Student: How does a binder grip a surface where exposed hydrophobic side chains lie among arginines and aspartates? The target is a bacterial response regulator, and the binder is a 91-residue minibinder.

Target: MTKLLIVEDNAFNRDMLGRRLQNRGYTLCYAETGEAALDIAQRELPDLVLMDIGLGDGIDGLETTRRLKHIPATSRMPVIALTAHALASDRERSLEAGCSDYDTKPVDMPRLLAKIEALLPAVGN

Starting binder: LFYSSISKENQAKIEEAVKEFVEKIMKERGEKFKPSPYAKEVQRDMDAKPIQELTDEVAKRAGMSKENAKMAALIALIDYLDGLDLILKNQ

A model of the two together, with the target as the first chain:
């Protein structure tokens, strides 16, 4: 069963996205800060990370991604950045940090699901 | 997660209030109502007057603070709209 990590400091956004993905058959784990995400990713070993770029306290989502990519246990995990803006600079910064893709908030579920599936290996084949 | 920490009894009250709310919106908008566009509208303005009214009703029925009621109402509302959208697209 595919496990996703949601890194999001806003309780509404975290709970809502998790429920929408859980209804689509994913298992979820959650982090409220970048520091917690580093710990939880190493413990839970999710198959993909959804990273809110605008984390408020501590290290931000791009720095968190950079650190995930430097830890051998988590370096291969695809990371999709979630951003409030779809500016070219946001995309470029996300790719430079090691994100595999990006998407915008509020979440468009069909588009986000397609990006998630594109980054995961085929399952059940 | 916040919503799953709410008692099952209160979750049922919230979900009933949300169902009634959506039925009201559907009646007001008629054939123009679409669940997915409305879900996006809600997410873009979570302080709109209809959402404040739903929040007040949820707070009353479930005995919650307005802050907790707003979160619960929005979570349940979006979940209901997602389910309704799937049902309507399969018809």
């Amino acid at each position: 069963m595919t496990k996703l990590l949601i890194v999001e400091d806003n309780a509404f956004n975290r709970d809502m996205l998790g429920r929408r993905l859980q209804n689509r058959g994913y298992t979820l784990c959650y982090a409220e800060t970048g520091e917690a995400a580093l710990d939880i990713a190493q413990r839970e070993l999710p198959d993909l990370v959804l990273m809110d770029i605008g984390l408020g306290d501590g290290i931000d989502g791009l720095e968190t991604t950079r650190r995930l990519k430097h830890i051998p246990a988590t370096s291969r995990m695809p990371v999709i950045a979630l951003t409030a803006h779809a500016l070219a600079s946001d995309r470029e910064r996300s790719l430079e940090a090691g994100c595999s893709d990006y998407d915008t908030k509020p979440v468009d579920m069909p588009r986000l699901l397609a990006k998630i599936e594109a980054l995961l290996p085929a399952v059940g084949n | 997660l916040f919503y799953s920490s709410i008692s099952k009894e209160n979750q049922a009250k919230i979900e009933e209030a949300v169902k009634e709310f959506v039925e009201k919106i559907m009646k007001e908008r008629g054939e123009k109502f679409k669940p997915s566009p409305y879900a996006k509208e809600v997410q873009r303005d979570m302080d709109a007057k209809p959402i404040q009214e739903l929040t007040d009703e949820v707070a009353k029925r479930a005995g919650m603070s307005k802050e907790n009621a707003k979160m619960a109402a929005l979570i349940a509302l979006i979940d209901y709209l997602d389910g309704l959208d799937l049902i309507l697209k399969n018809q």

Tutor: It has to cover nonpolar surface without burying charges unpaired. Every structure and outcome here is computed, with each substitution's effect inferred from a predicted interface rather than measured.

Student: In the first trial, binder R44 in helix 2 has no steady target contact, while I75 in helix 4 rests on target F12 and D15. True or false: R44A with I75K would cost predicted binding.

Tutor: True, a great deal, and no reliable pose emerges. A charge beside target F12 is a plausible cause, though the two substitutions aren't separated.

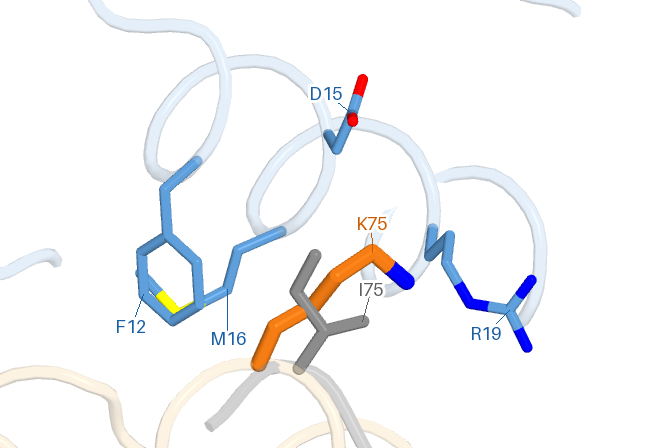
Binder I75K near target F12, D15, M16 and R19, with the old side chain gray, the new one orange and target residues blue. These views use one predicted model apiece and draw its polar contacts as dashes; the text follows the consensus of the predictions, so the two can differ.

Student: Binder K40, in helix 2, forms a salt bridge with target D108. Is K40V tolerated?

Tutor: Yes, and predicted affinity rises greatly, making this the current lead. Valine sits against D108, and binder S36 and R44 gain contacts with target P110 and P106, although some contacts with target Y30 and D15 go. A compact side chain may let helix 2 settle against the prolines.

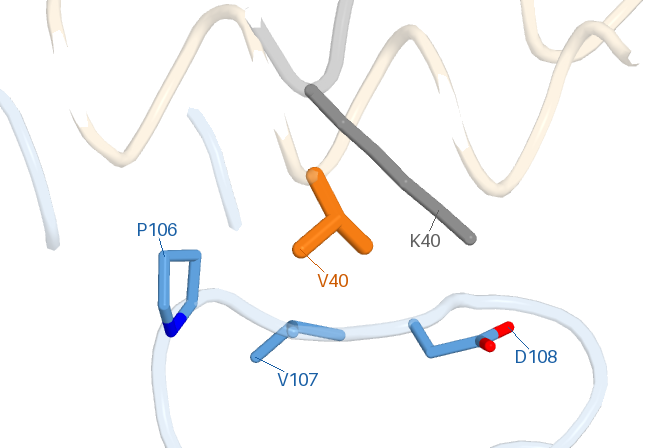
Binder K40V beside target P106, V107 and D108.

Student: Binder R44 now touches target P106, and I78 in helix 4 meets target M16 and R20. Is modelled binding gained or reduced with R44Y and I78V?

Tutor: Sharply reduced. With no dependable pose, the contacts can't say which substitution is responsible.

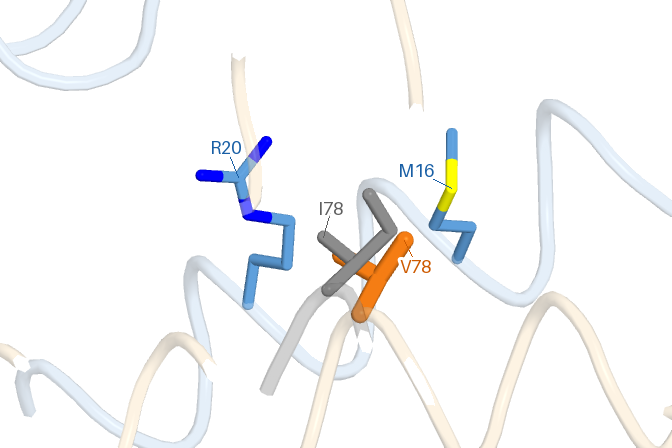
Binder I78V beside target M16 and R20.

Student: The backbone of binder loop residue F2 hydrogen-bonds to target D15, and Q43 in helix 2 touches target P106. What do F2Y and Q43R do to predicted affinity?

Tutor: They lower it greatly, leaving the binder's placement uncertain. The new arginine may be repelled by nearby target R20.

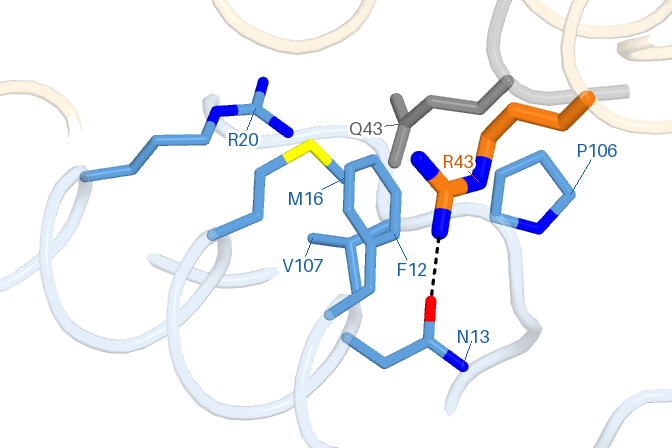
Binder Q43R near target F12, M16, R20 and P106.

Student: In helix 4, binder D79 forms a salt bridge with target R19 and a hydrogen bond with N23, while binder L86 has no steady partner. True or false: D79V with L86E would cost predicted binding.

Tutor: False; it gains binding in the prediction, and both join the current lead. V79 lies against target R19 and R20, and E86 pairs with target R24. Binder M46 and D82 also pick up target F12 and M109. Valine may suit the arginines' hydrocarbon stems, but neither substitution can be credited alone.

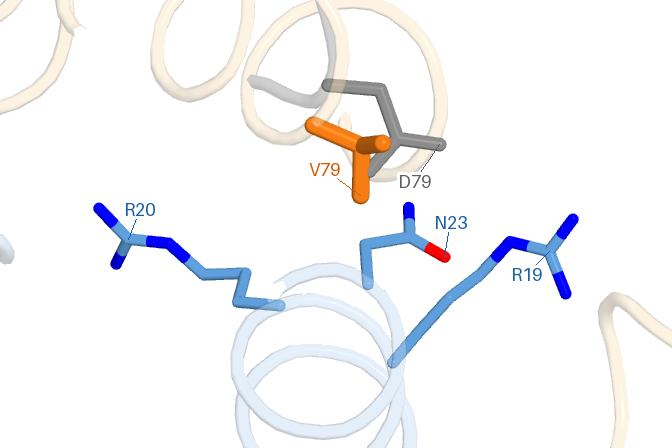
Binder D79V beside target R19, R20 and N23.

Student: Binder I75 contacts target F12 and M16. D82, also in helix 4, pairs with target R20 and touches M109. Are I75F and D82E tolerated?

Tutor: No, predicted affinity drops steeply, and no convincing complex forms. Both side chains grow, so crowding is possible.

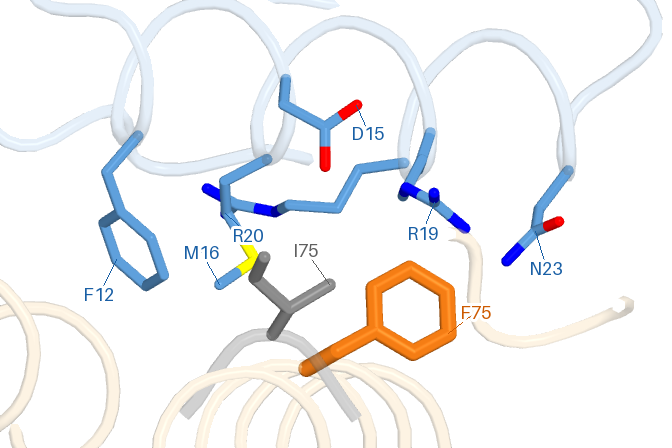
Binder I75F near target F12, D15, M16 and R19.

Student: Binder V40 touches target D108, and V79 touches target R19 and R20. Is computed binding gained or reduced with V40S and V79L?

Tutor: Greatly reduced. Leucine keeps both arginine contacts, but serine only grazes the target loop from P106 to D108. Binder M46 and D82 also lose target F12 and M109. Serine may be too small and polar, or leucine may nudge helix 4.

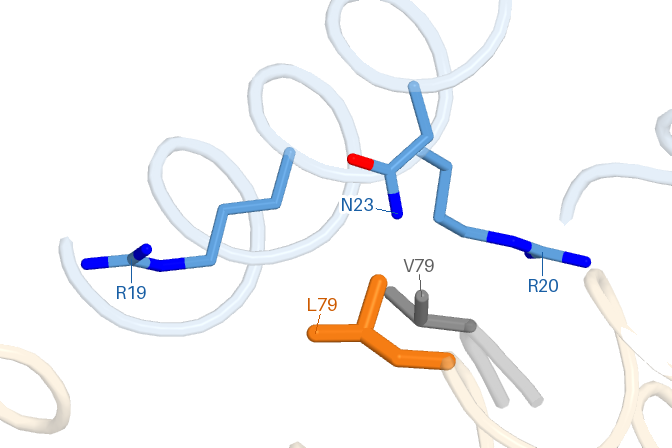
Binder V79L beside target R19, R20 and N23.

Student: Binder D82 still pairs with target R20 and touches M109. What does D82N alone do to predicted affinity?

Tutor: It lowers it greatly, with no trustworthy pose. Asparagine is about the same size but neutral, which suggests that the charge facing R20 matters.

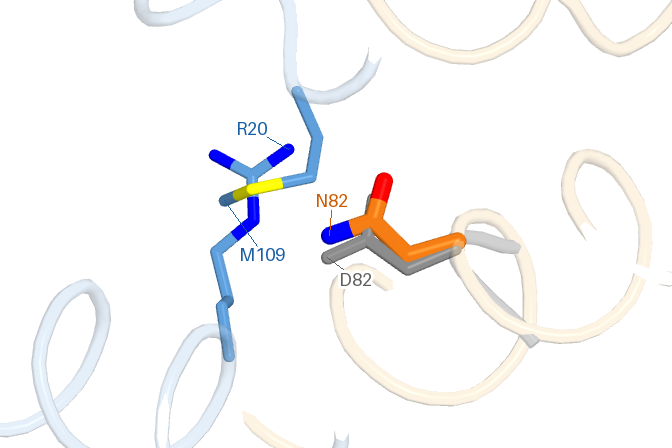
Binder D82N, laid onto the earlier design's pose, beside target R20 and M109.

Student: Binder F2 bonds through its backbone to target D15, and E86 pairs with target R24. True or false: F2Y with E86D would cost modelled binding.

Tutor: False; it stays about the same, so neither is carried forward. Y2 touches D15 and hydrogen-bonds to target R14, while D86 keeps the salt bridge. Both seem conservative enough to fit.

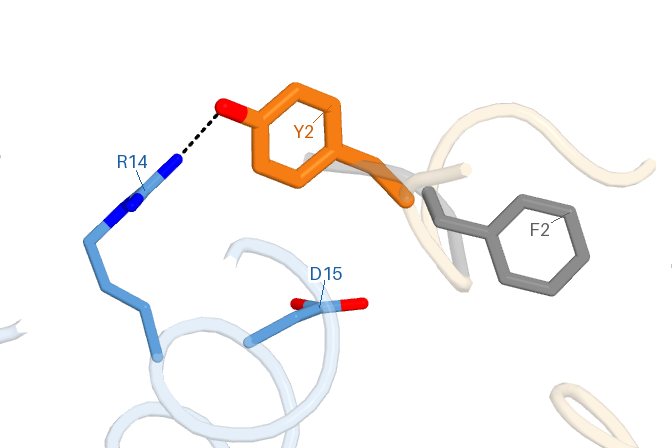
Binder F2Y beside target R14 and D15.

Student: Binder Q11, in helix 1, only brushes target R19. Is Q11R tolerated together with E86K, which reverses the charge paired with target R24?

Tutor: Yes, predicted affinity is essentially unchanged, and the current lead stays. R11 has no steady contact, and K86 hardly reaches R24. That salt bridge therefore looks dispensable.

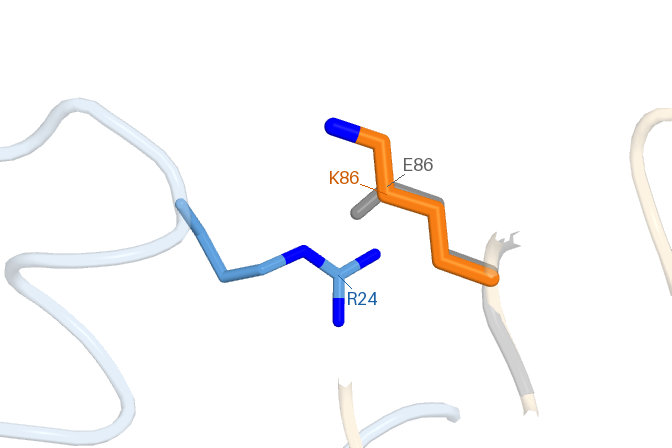
Binder E86K beside target R24.

Student: Binder D82 meets target R20 and M109, while K89, further along helix 4, skims target P110. Is predicted binding gained or reduced with D82Y and K89I?

Tutor: Heavily reduced, and the binder can't be placed reliably. Losing aspartate is the likely cause, given D82N, though K89I may contribute.

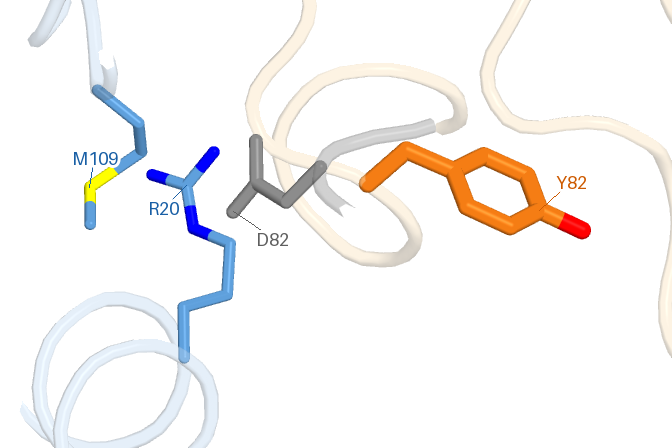
Binder D82Y beside target R20 and M109.

Student: Binder Q43 lies against target M16 and P106, and K49 in helix 3 makes no steady contact. What do Q43E and K49E do to computed affinity?

Tutor: They lower it. E43 keeps both contacts and adds a salt bridge with target R20, while E49 remains unengaged. The contacts don't explain the loss.

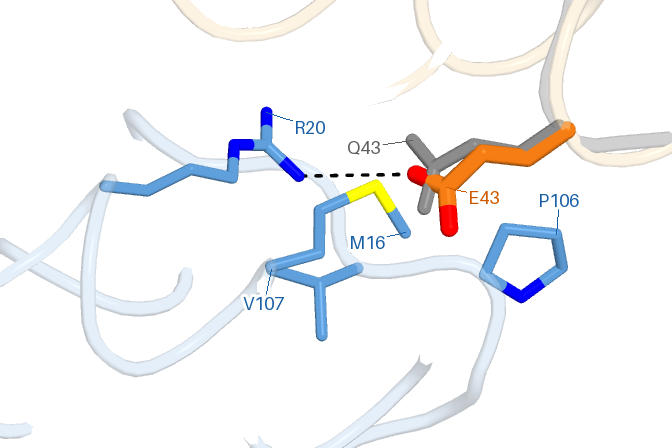
Binder Q43E beside target M16, R20, P106 and V107.

Student: Binder M46, in a loop, rests on target F12. True or false: M46E would cost predicted binding.

Tutor: True, and the loss is large. Glutamate finds no steady partner, and nearby contacts rearrange. Binder Y38 reaches target P106 and binder E41 reaches target M16 and R20, but binder S36, V40 and Q43 lose contacts. The ring of F12 probably favors a nonpolar neighbor.

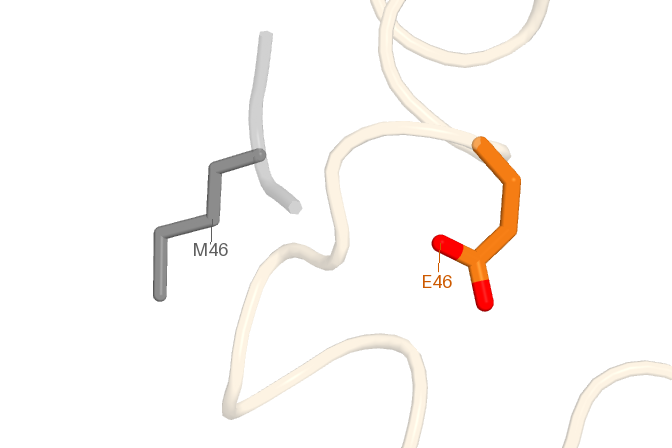
Binder M46E, with the old binder laid onto the new pose.

Student: Binder I78 touches target M16 and R20, and D85, also in helix 4, just grazes target P110. Are I78A and D85H tolerated?

Tutor: Yes, and predicted affinity even improves, so both enter the current lead. Alanine keeps both contacts, histidine rests on P110, and binder I75 gains target R19. The ring may cover the proline better, or alanine may let the helix sit closer; this trial can't distinguish them.

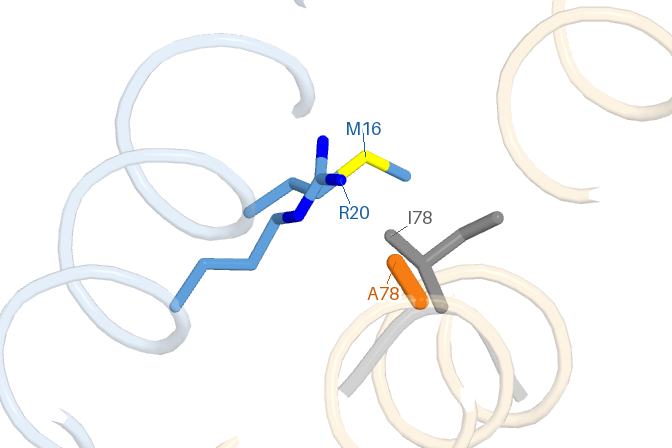
Binder I78A beside target M16 and R20.

Student: Binder Q43 contacts target M16 and P106, and E86 pairs with target R24. Is modelled binding gained or reduced with Q43I and E86A?

Tutor: Greatly reduced. I43 has no steady contact, and A86 scarcely meets R24. Since E86K is tolerated in an earlier lead, suspicion falls on the branched isoleucine.

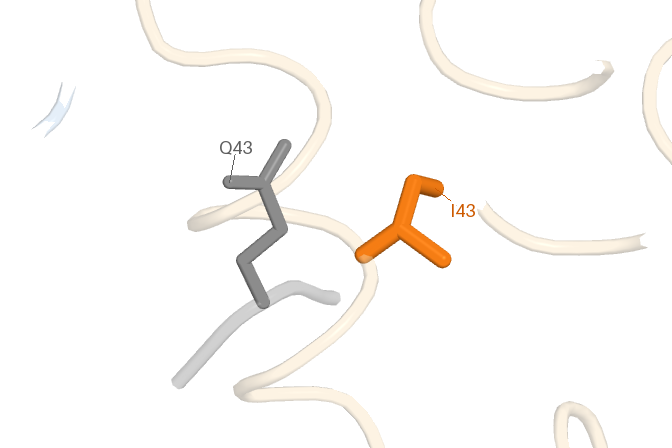
Binder Q43I, with the old binder laid onto the new pose.

Student: Binder loop residues F2 and Y3 both make backbone hydrogen bonds to target D15, and Y3 leans on target R19. What do F2Y and Y3R do to predicted affinity?

Tutor: They cut it sharply. The pose shifts, Y2 only brushes target R14 and D15, and R3 has no steady partner. F2Y appears harmless alongside E86D, so Y3R is the likelier cause, perhaps through repulsion from R19.

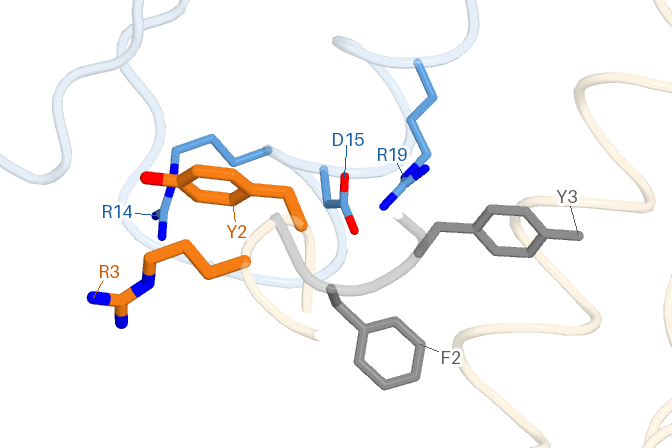
Binder Y3R and F2Y near target R14, D15 and R19, with the old binder laid onto the new pose.

Student: Binder K19, in helix 1, has no steady contact, and V79 lies against target R19 and R20. True or false: K19E with V79D would cost computed binding.

Tutor: True, by a wide margin, and no reliable pose remains. This fits a preference for valine over aspartate at binder position 79, although K19E could contribute.

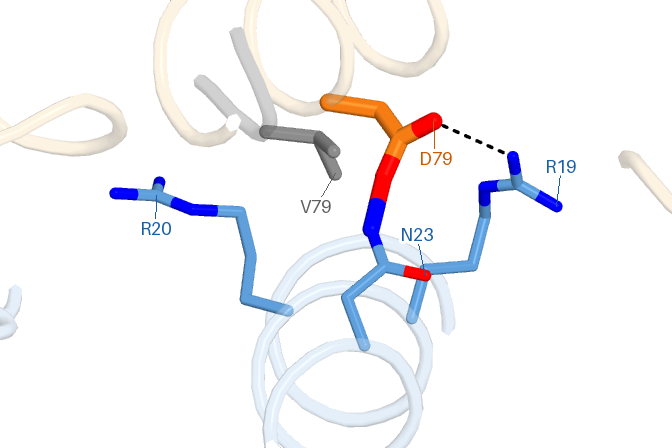
Binder V79D beside target R19, R20 and N23.

Student: Which design ranks best overall?

Tutor: The one carrying K40V, I78A, D79V, D85H and L86E. It is predicted to bind far better than the start, with a confidently modelled interface.

Its sequence: LFYSSISKENQAKIEEAVKEFVEKIMKERGEKFKPSPYAVEVQRDMDAKPIQELTDEVAKRAGMSKENAKMAALIALAVYLDGLHEILKNQ

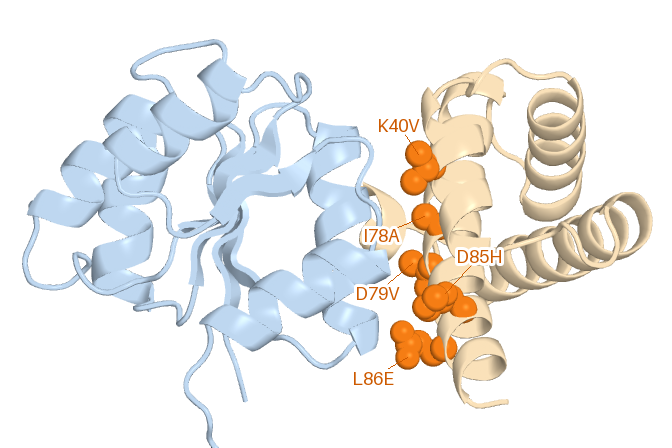
The final complex, with the target pale blue, the binder pale orange and side chains that differ from the start as orange spheres.

Student: So what does this target want from a binder?

Tutor: The predictions favor nonpolar cover for target F12, supplied by binder M46, M71, L74 and I75, and an aspartate at binder position 82 facing target R20. They favor compact V40 and neutral Q43 against the target's P106 loop, and Y3 beside target D15 and R19. Paired substitutions also support small A78 and V79 against the target helix bearing M16, R19 and R20, and H85 on target P110. Binder position 86 accepts either charge.

They disfavor charges beside target F12, replacing binder D82 or Q43, and probably arginine at binder position 3. Nor does every target charge need an opposite one: at binder positions 40 and 79, the best predicted design has valine where the start has a salt bridge.